A binder to this site on the bacterial UPF0102 protein Pan44_44220 had to cover nonpolar side chains spread over helices, strands and loops, while accommodating charged neighbours of both signs. Burying the former is generally favourable, but stripping water from the latter is costly unless they gain polar partners. All structures and binding outcomes described here came from computation, not experiment.

Target sequence: MNPRGWLTRLLGDEGERIAARHLKSKGYRILARQARSRLGEIDLIARDRDVIVFVEVKSRRDQREGSPAEAVDRRKQRKLTQLALGWLKTRRLLGHPARFDVIAIRWDADGKPDIKHEQSAFDAADLGQMY

Starting nanobody: QVQLQESGGGLVQAGGSLRLSCAASGTFDVAVRMGWYRQAPGKEREFVAAINIFYNINYADSVKGRFTISRDNAKNTVYLQMNSLKPEDTAVYYCAVDVMLSSGGPLEYYWGQGTQVTVSS

In silico complex, binder last:
């Protein structure tokens, strides 16, 4: 039993709120939060001018296992690509300019967030034979 | 099942041009990423160029400025315009496509049979 499970979820929700505020301060328009489908969930979907931006939010207070600066692994990249394509398809936006961003949030000991926003953090799914 | 039909290969003199085409057909939802690889005799297959459904484009350093990739999403077709061809571009060129077979399904990779490009000096 994880007595801190609800606290972890609460901190994740705060990270997503911070990420949304960051995007708005940069002039993005938030299109969706926690966008769900049968495949899973996209943390944030935003618009940067004419580009649709799918955002993965990574938030950590303790960085003993991997840092937020680590790239989204290939399995997660493929999953996010599937989710993004589904979202675009249902809105008849397949082929519309889009990208994937990562927002990494790290809190210091005083609880102050440090935000790192990596634009175009990865491309849509790799061709499998490239590795 | 997805099928890839390549065309446009052939014999050309150095400095010449060729345009490769690859059409994806069959049962699938979307061709997410389409691209080209090549393999010269006795060498490993190497990446040439790719373009995804969002029009993000990547080129191998050896072909930047000479080759141009594009796609027609209505025809599920990818094109490779090859200019300023050199003898070292001689290879079998393979079309490769990363598709989503059905909404919510896994991404799968398909390869064409290859088309020969021969550049004489």
């Amino acid at each position: 039993m994880n007595p801190r499970g609800w606290l972890t979820r609460l901190l994740g929700d705060e990270g997503e709120r911070i990420a949304a505020r960051h995007l708005k301060s940069k002039g993005y328009r938030i299109l969706a939060r926690q966008a769900r489908s049968r495949l899973g969930e996209i943390d944030l979907i935003a618009r940067d001018r004419d580009v649709i931006v799918f955002v993965e939010v990574k938030s950590r207070r303790d960085q003993r296992e991997g840092s937020p600066a680590e790239a989204v692994d290939r399995r997660k990249q493929r999953k996010l690509t599937q989710l993004a394509l589904g979202w675009l398809k249902t809105r008849r936006l397949l082929g519309h300019p889009a990208r994937f961003d990562v927002i990494a949030i790290r809190w210091d000991a005083d609880g102050k967030p440090d935000i790192k926003h990596e634009q175009s953090a990865f491309d849509a799914a790799d061709l499998g034979q490239m590795y | 099942q997805v099928q890839l039909q390549e065309s446009g290969g052939g014999l050309v003199q150095a400095g010449g041009s060729l345009r490769l085409s690859c059409a994806a057909s069959g049962t699938f939802d979307v061709a997410v990423r389409m691209g080209w690889y090549r393999q010269a005799p006795g060498k490993e297959r190497e990446f040439v160029a790719a373009i995804n459904i969002f029009y993000n484009i990547n080129y191998a350093d050896s072909v930047k400025g000479r080759f141009t990739i594009s796609r027609d999403n209505a025809k599920n077709t990818v094109y490779l315009q090859m200019n300023s061809l050199k003898p070292e571009d001689t290879a079998v060129y393979y079309c490769a496509v990363d598709v989503m077979l059905s909404s919510g399904g896994p991404l799968e990779y398909y390869w064409g049979q290859g088309t020969q490009v021969t550049v004489s000096s």

Residues were numbered sequentially along each chain, not by an antibody scheme. In the starting model, the binder's CDR1 formed salt bridges with target Lys89 and Asp126, CDR2 met a largely nonpolar surface, and CDR3 lay along the target helix bearing Arg78, Gln82 and Leu85. Each round changed the best design so far.

In round 1, Phe54Leu in CDR2 was predicted to be strongly deleterious. The phenylalanine had rested against target Leu85, Leu88, Ala98, Phe100 and Ala124, whereas the variant could not be placed reliably. Leucine is also hydrophobic, so the ring's size and shape probably mattered.

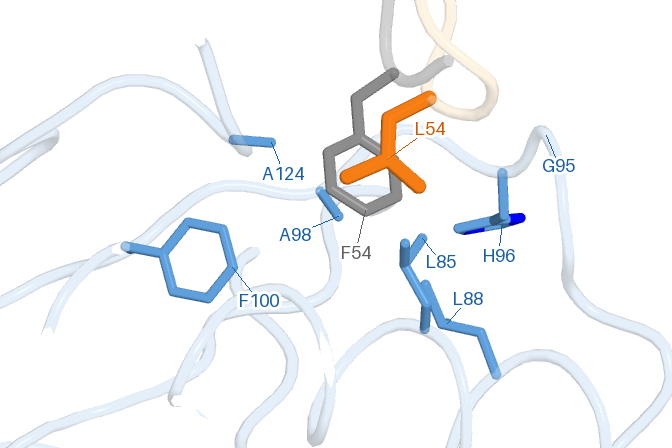
Phe54Leu near target Leu85, Leu88 and Phe100, with the old side chain gray, the new one orange and target residues blue. Dashes in these pictures mark polar contacts in a single prediction; the description keeps to bonds found in a majority of the models.

Round 2 combined Met100Ala and Gly104Lys in CDR3 and was predicted to impair binding severely. Binder Met100 had covered target Leu85, and binder Gly104 had grazed target Leu39. No dependable complex emerged. Lost nonpolar contact or a positive charge near target Arg38 could have been responsible.

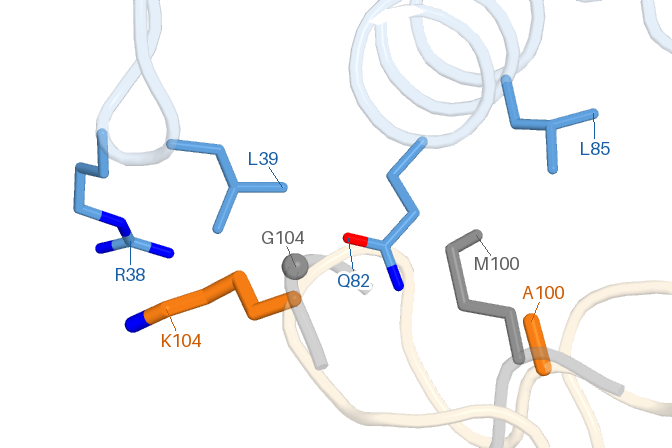
Met100Ala and Gly104Lys with target Arg38, Leu39, Gln82 and Leu85.

With Leu107Phe in CDR3, in round 3, the modelled interface improved. Leucine had scarcely reached the target, but phenylalanine lay against its Arg78, Thr81 and Gln82. The broad ring's fit on this helix apparently outweighed losing binder Arg33's salt bridge to target Asp126 and framework contacts with target Met130. The change was carried forward.

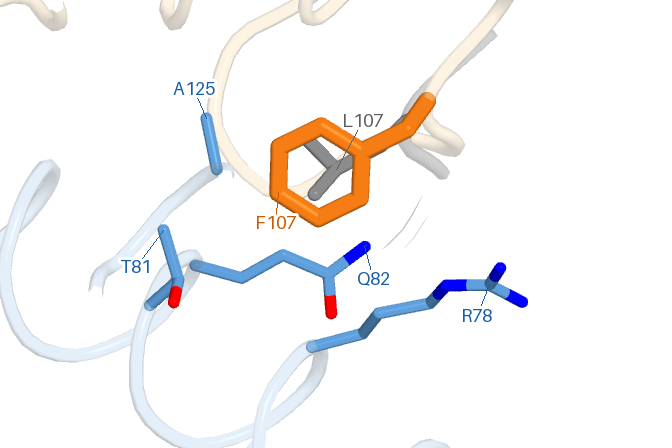
Leu107Phe with target Arg78, Thr81, Gln82 and Ala125.

Round 4, Asn52Ser in CDR2 with Ser103Leu in CDR3, was predicted to be neutral. The hydrogen bond to target Asp123 passed from binder Asn52 to binder Asn56. The leucine met target Leu85 and Lys89, where Ser103 had made no lasting contact, but the added surface brought no evident net gain. Neither change was kept.

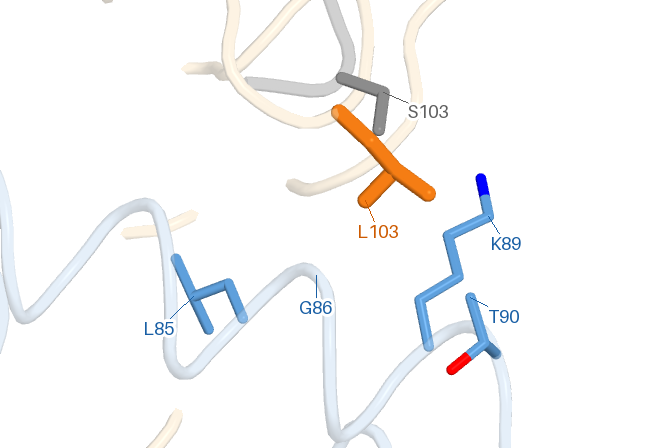
Ser103Leu with target Leu85 and Lys89.

In round 5, Arg33Val in CDR1 with Phe107Gln was predicted to be highly damaging. Valine touched target Ala125 and Leu127 but could not reproduce arginine's hydrogen bonds to target Gln129 and the Ala125 backbone. Of the phenylalanine's target partners, glutamine retained only Arg78. Either loss might have contributed.

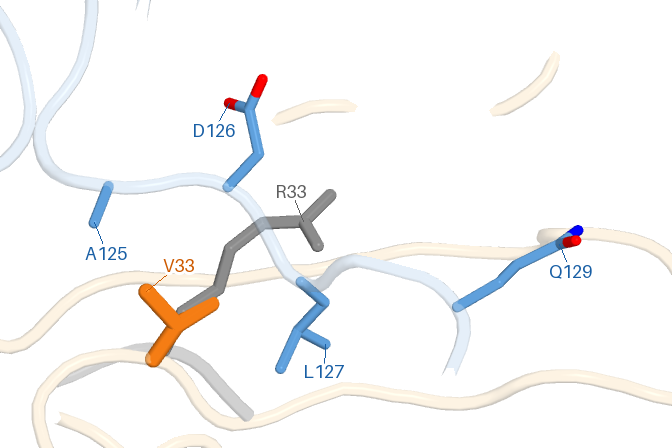
Arg33Val with target Ala125, Asp126, Leu127 and Gln129.

Round 6 paired Val32Gly in CDR1 with Phe54Leu, and predicted binding was greatly impaired. Both original side chains had leaned on target Leu85, and the variant's position on the target was uncertain. Because Phe54Leu had fared badly alone, the glycine's share could not be judged.

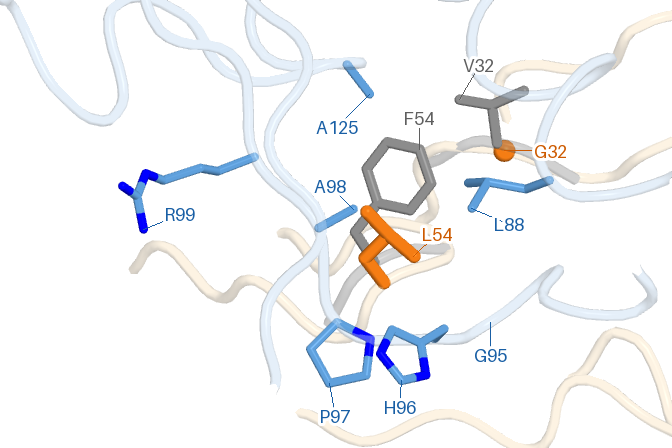
Val32Gly and Phe54Leu, with the variant laid onto the earlier design's pose, near target Leu88, Pro97 and Ala98.

Gly104His and Phe107Tyr, in round 7, were predicted to be deleterious. Histidine contacted target Leu39, and its backbone took over binder Gly105's hydrogen bond to target Gln82. Tyrosine lay against target Gln82 and Leu127 but gave up Arg78 and Thr81. Its hydroxyl may have suited the original site poorly, although the histidine could also have shifted the loop.

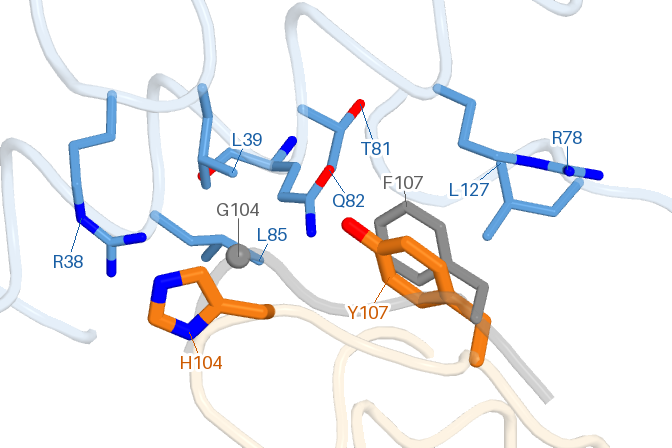
Gly104His and Phe107Tyr with target Leu39, Arg78, Thr81, Gln82 and Leu127.

In round 8, Val30Leu in CDR1 was predicted to impair binding. Valine had only brushed target Leu94, while the longer leucine settled against both that residue and target Leu85. These added contacts did not explain the decline.

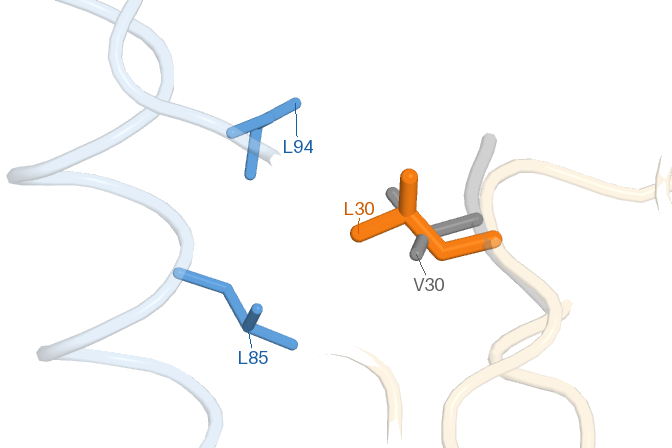
Val30Leu with target Leu85 and Leu94.

Round 9 joined Phe54Leu to Tyr109Ile in CDR3, a pair predicted to be severely damaging. Isoleucine could not supply the tyrosine's hydrogen bond to target Gln129, but no trustworthy arrangement was available to inspect. Losing the ring at binder position 54 may have been sufficient.

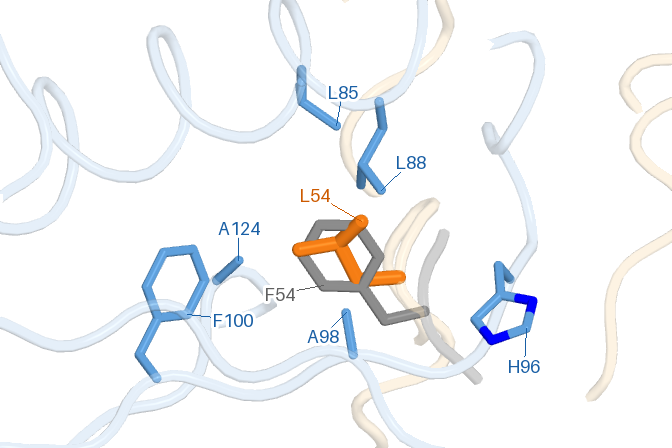
Phe54Leu with target Leu85, Leu88, Ala98 and Phe100.

In round 10, Tyr55Val in CDR2 with Gly104Asp was predicted to be advantageous. Tyrosine had made glancing contact with target Gly95, whereas valine sat against target Pro97. Aspartate, replacing a barely engaged glycine, contacted target Leu39 and formed a salt bridge with target Arg38. Binder Val32 left target Leu85, but binder Phe54 gained contacts with target Thr81 and Ala84 and a backbone-to-backbone hydrogen bond with target Ala98. Charge pairing, closer seating of CDR2 or both may have helped. Both changes joined Leu107Phe in the best design so far.

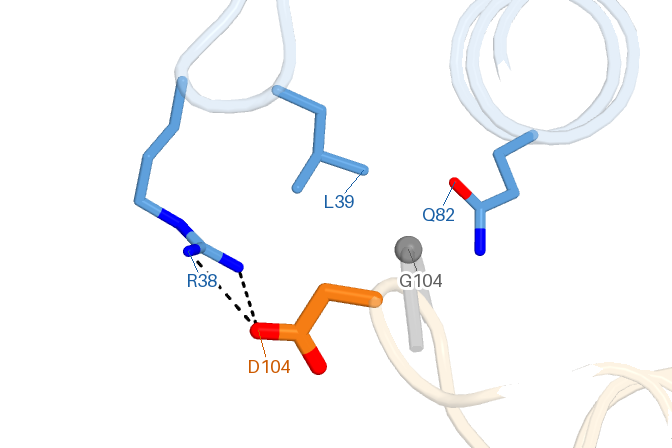
Gly104Asp with target Arg38, Leu39 and Gln82.

Ile53Tyr in CDR2 and Asp98Ile in CDR3 were predicted to be strongly deleterious in round 11. Binder Ile53 had rested on target Gly95, and binder Asp98 had lightly touched target Ala125 and Leu127. A bulky ring might have crowded the target loop, but without a reliable complex the cause remained unclear.

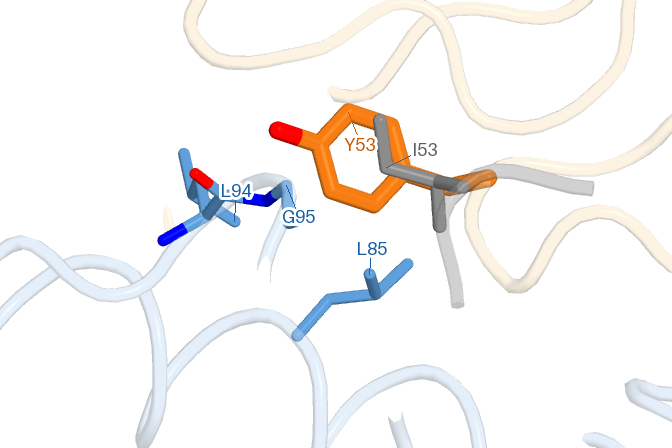
Ile53Tyr with target Leu85, Leu94 and Gly95.

Round 12 introduced Tyr109Asn, which was predicted to be tolerated, with no clear gain. By this stage the tyrosine had no persistent target contact, which probably made it dispensable. Asparagine reached target Tyr131, but the change was not retained.

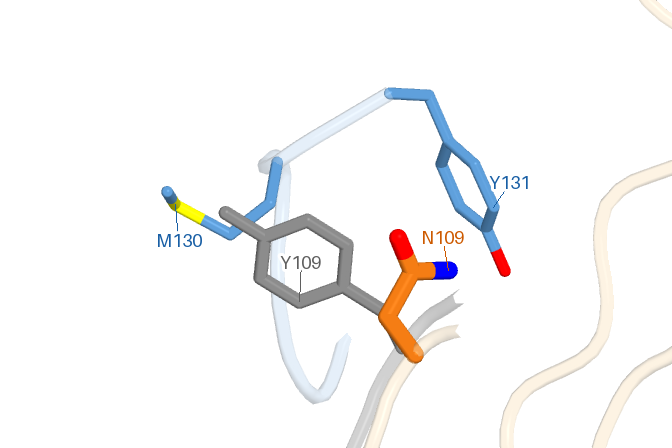
Tyr109Asn with target Met130 and Tyr131.

With Arg33Tyr and Phe107Leu in round 13, the modelled interface deteriorated sharply. Arginine had lain against target Asp126; tyrosine spread across target Ala124 to Leu127 and hydrogen-bonded to the Ala124 backbone. Leucine kept only target Arg78, losing Thr81, Gln82 and Leu127, and binder Asn52 lost its hydrogen bond to target Asp123. Reduced helix coverage was a plausible cause, consistent with round 3, though removing arginine's charge may also have mattered.

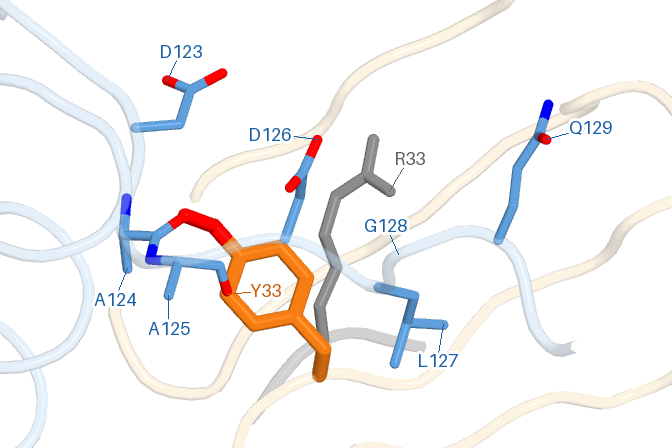
Arg33Tyr with target Asp123 through Gln129.

Round 14 combined Phe54Leu and Phe107Leu and was predicted to impair binding greatly. Binder Leu54 kept the backbone hydrogen bond and contacts with target Ala98 and Phe100, but lost the helical residues Thr81, Ala84, Leu85, Leu88 and Ala124. Binder Leu107 held only target Leu127. The smaller side chains seemed unable to span the surfaces the rings had covered, and new contacts elsewhere did not compensate.

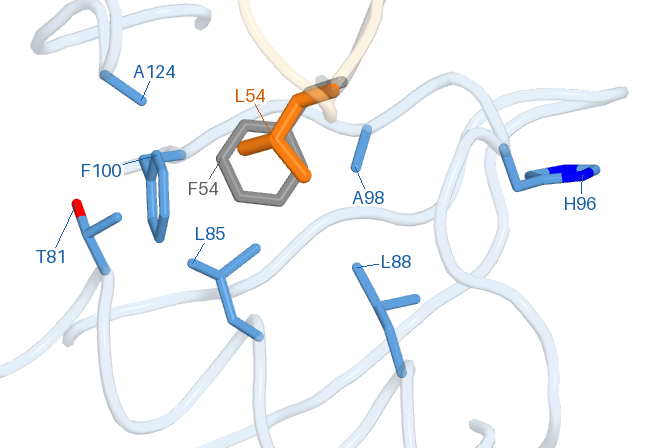
Phe54Leu with target Thr81, Leu85, Ala98 and Phe100.

In round 15, Phe54Tyr with Val55Ile was predicted to be highly damaging. The original residues had occupied the target's nonpolar patch and touched its Pro97, while the variant had no well-defined placement. Burying a hydroxyl without a partner could have been costly, although the extra bulk of isoleucine was not tested separately.

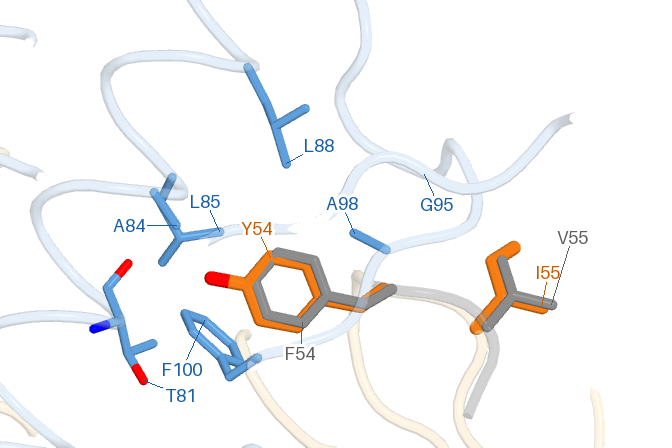
Phe54Tyr and Val55Ile with target Ala84, Leu85, Leu88 and Phe100.

Asn52Ser and Tyr109Asn together, in round 16, were predicted to be beneficial. The shorter serine only skimmed target Asp123, whose hydrogen bond again passed from binder Asn52 to binder Asn56. Binder position 109 had no stable contact before or after. Since the same exchange had occurred in round 4, and Tyr109Asn alone had made little difference, the contacts did not fully explain the gain. Both changes were kept.

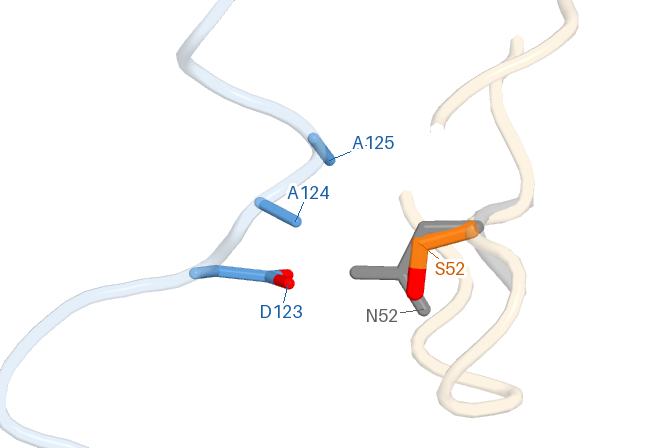
Asn52Ser with target Asp123, Ala124 and Ala125.

The design from round 16 was the best overall and was predicted to bind far better than the start. It carried Asn52Ser, Tyr55Val, Gly104Asp, Leu107Phe and Tyr109Asn.

Final sequence: QVQLQESGGGLVQAGGSLRLSCAASGTFDVAVRMGWYRQAPGKEREFVAAISIFVNINYADSVKGRFTISRDNAKNTVYLQMNSLKPEDTAVYYCAVDVMLSSDGPFENYWGQGTQVTVSS

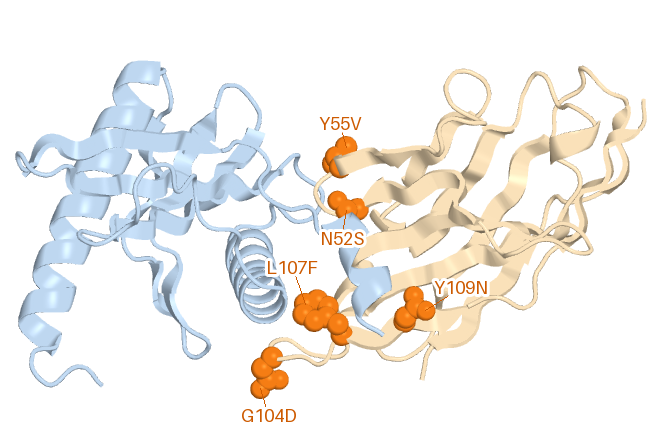
The final complex, with the target pale blue, the binder pale orange and side chains that differ from the start as orange spheres.

Above all, the predictions favoured phenylalanine at two binder positions: 54, in the nonpolar patch around target Leu85, Leu88 and Phe100, and 107, against target Arg78, Thr81 and Gln82. Single changes supported both. With evidence only from paired changes, they also favoured a compact hydrophobic residue at binder position 55 beside target Pro97, an acidic one at 104 facing target Arg38, and small polar residues at 52 and 109, with binder Asn56 bonding to target Asp123. The preferred model retained binder Arg33 as a hydrogen-bond donor to the target backbone and binder Asp29 opposite target Lys89. The predictions disfavoured leucine at binder positions 30, 54 and 107. Tyrosine in place of either phenylalanine, and replacement of binder Arg33, Ile53, Asp98 or Met100, appeared only in unfavourable pairs and also warranted caution.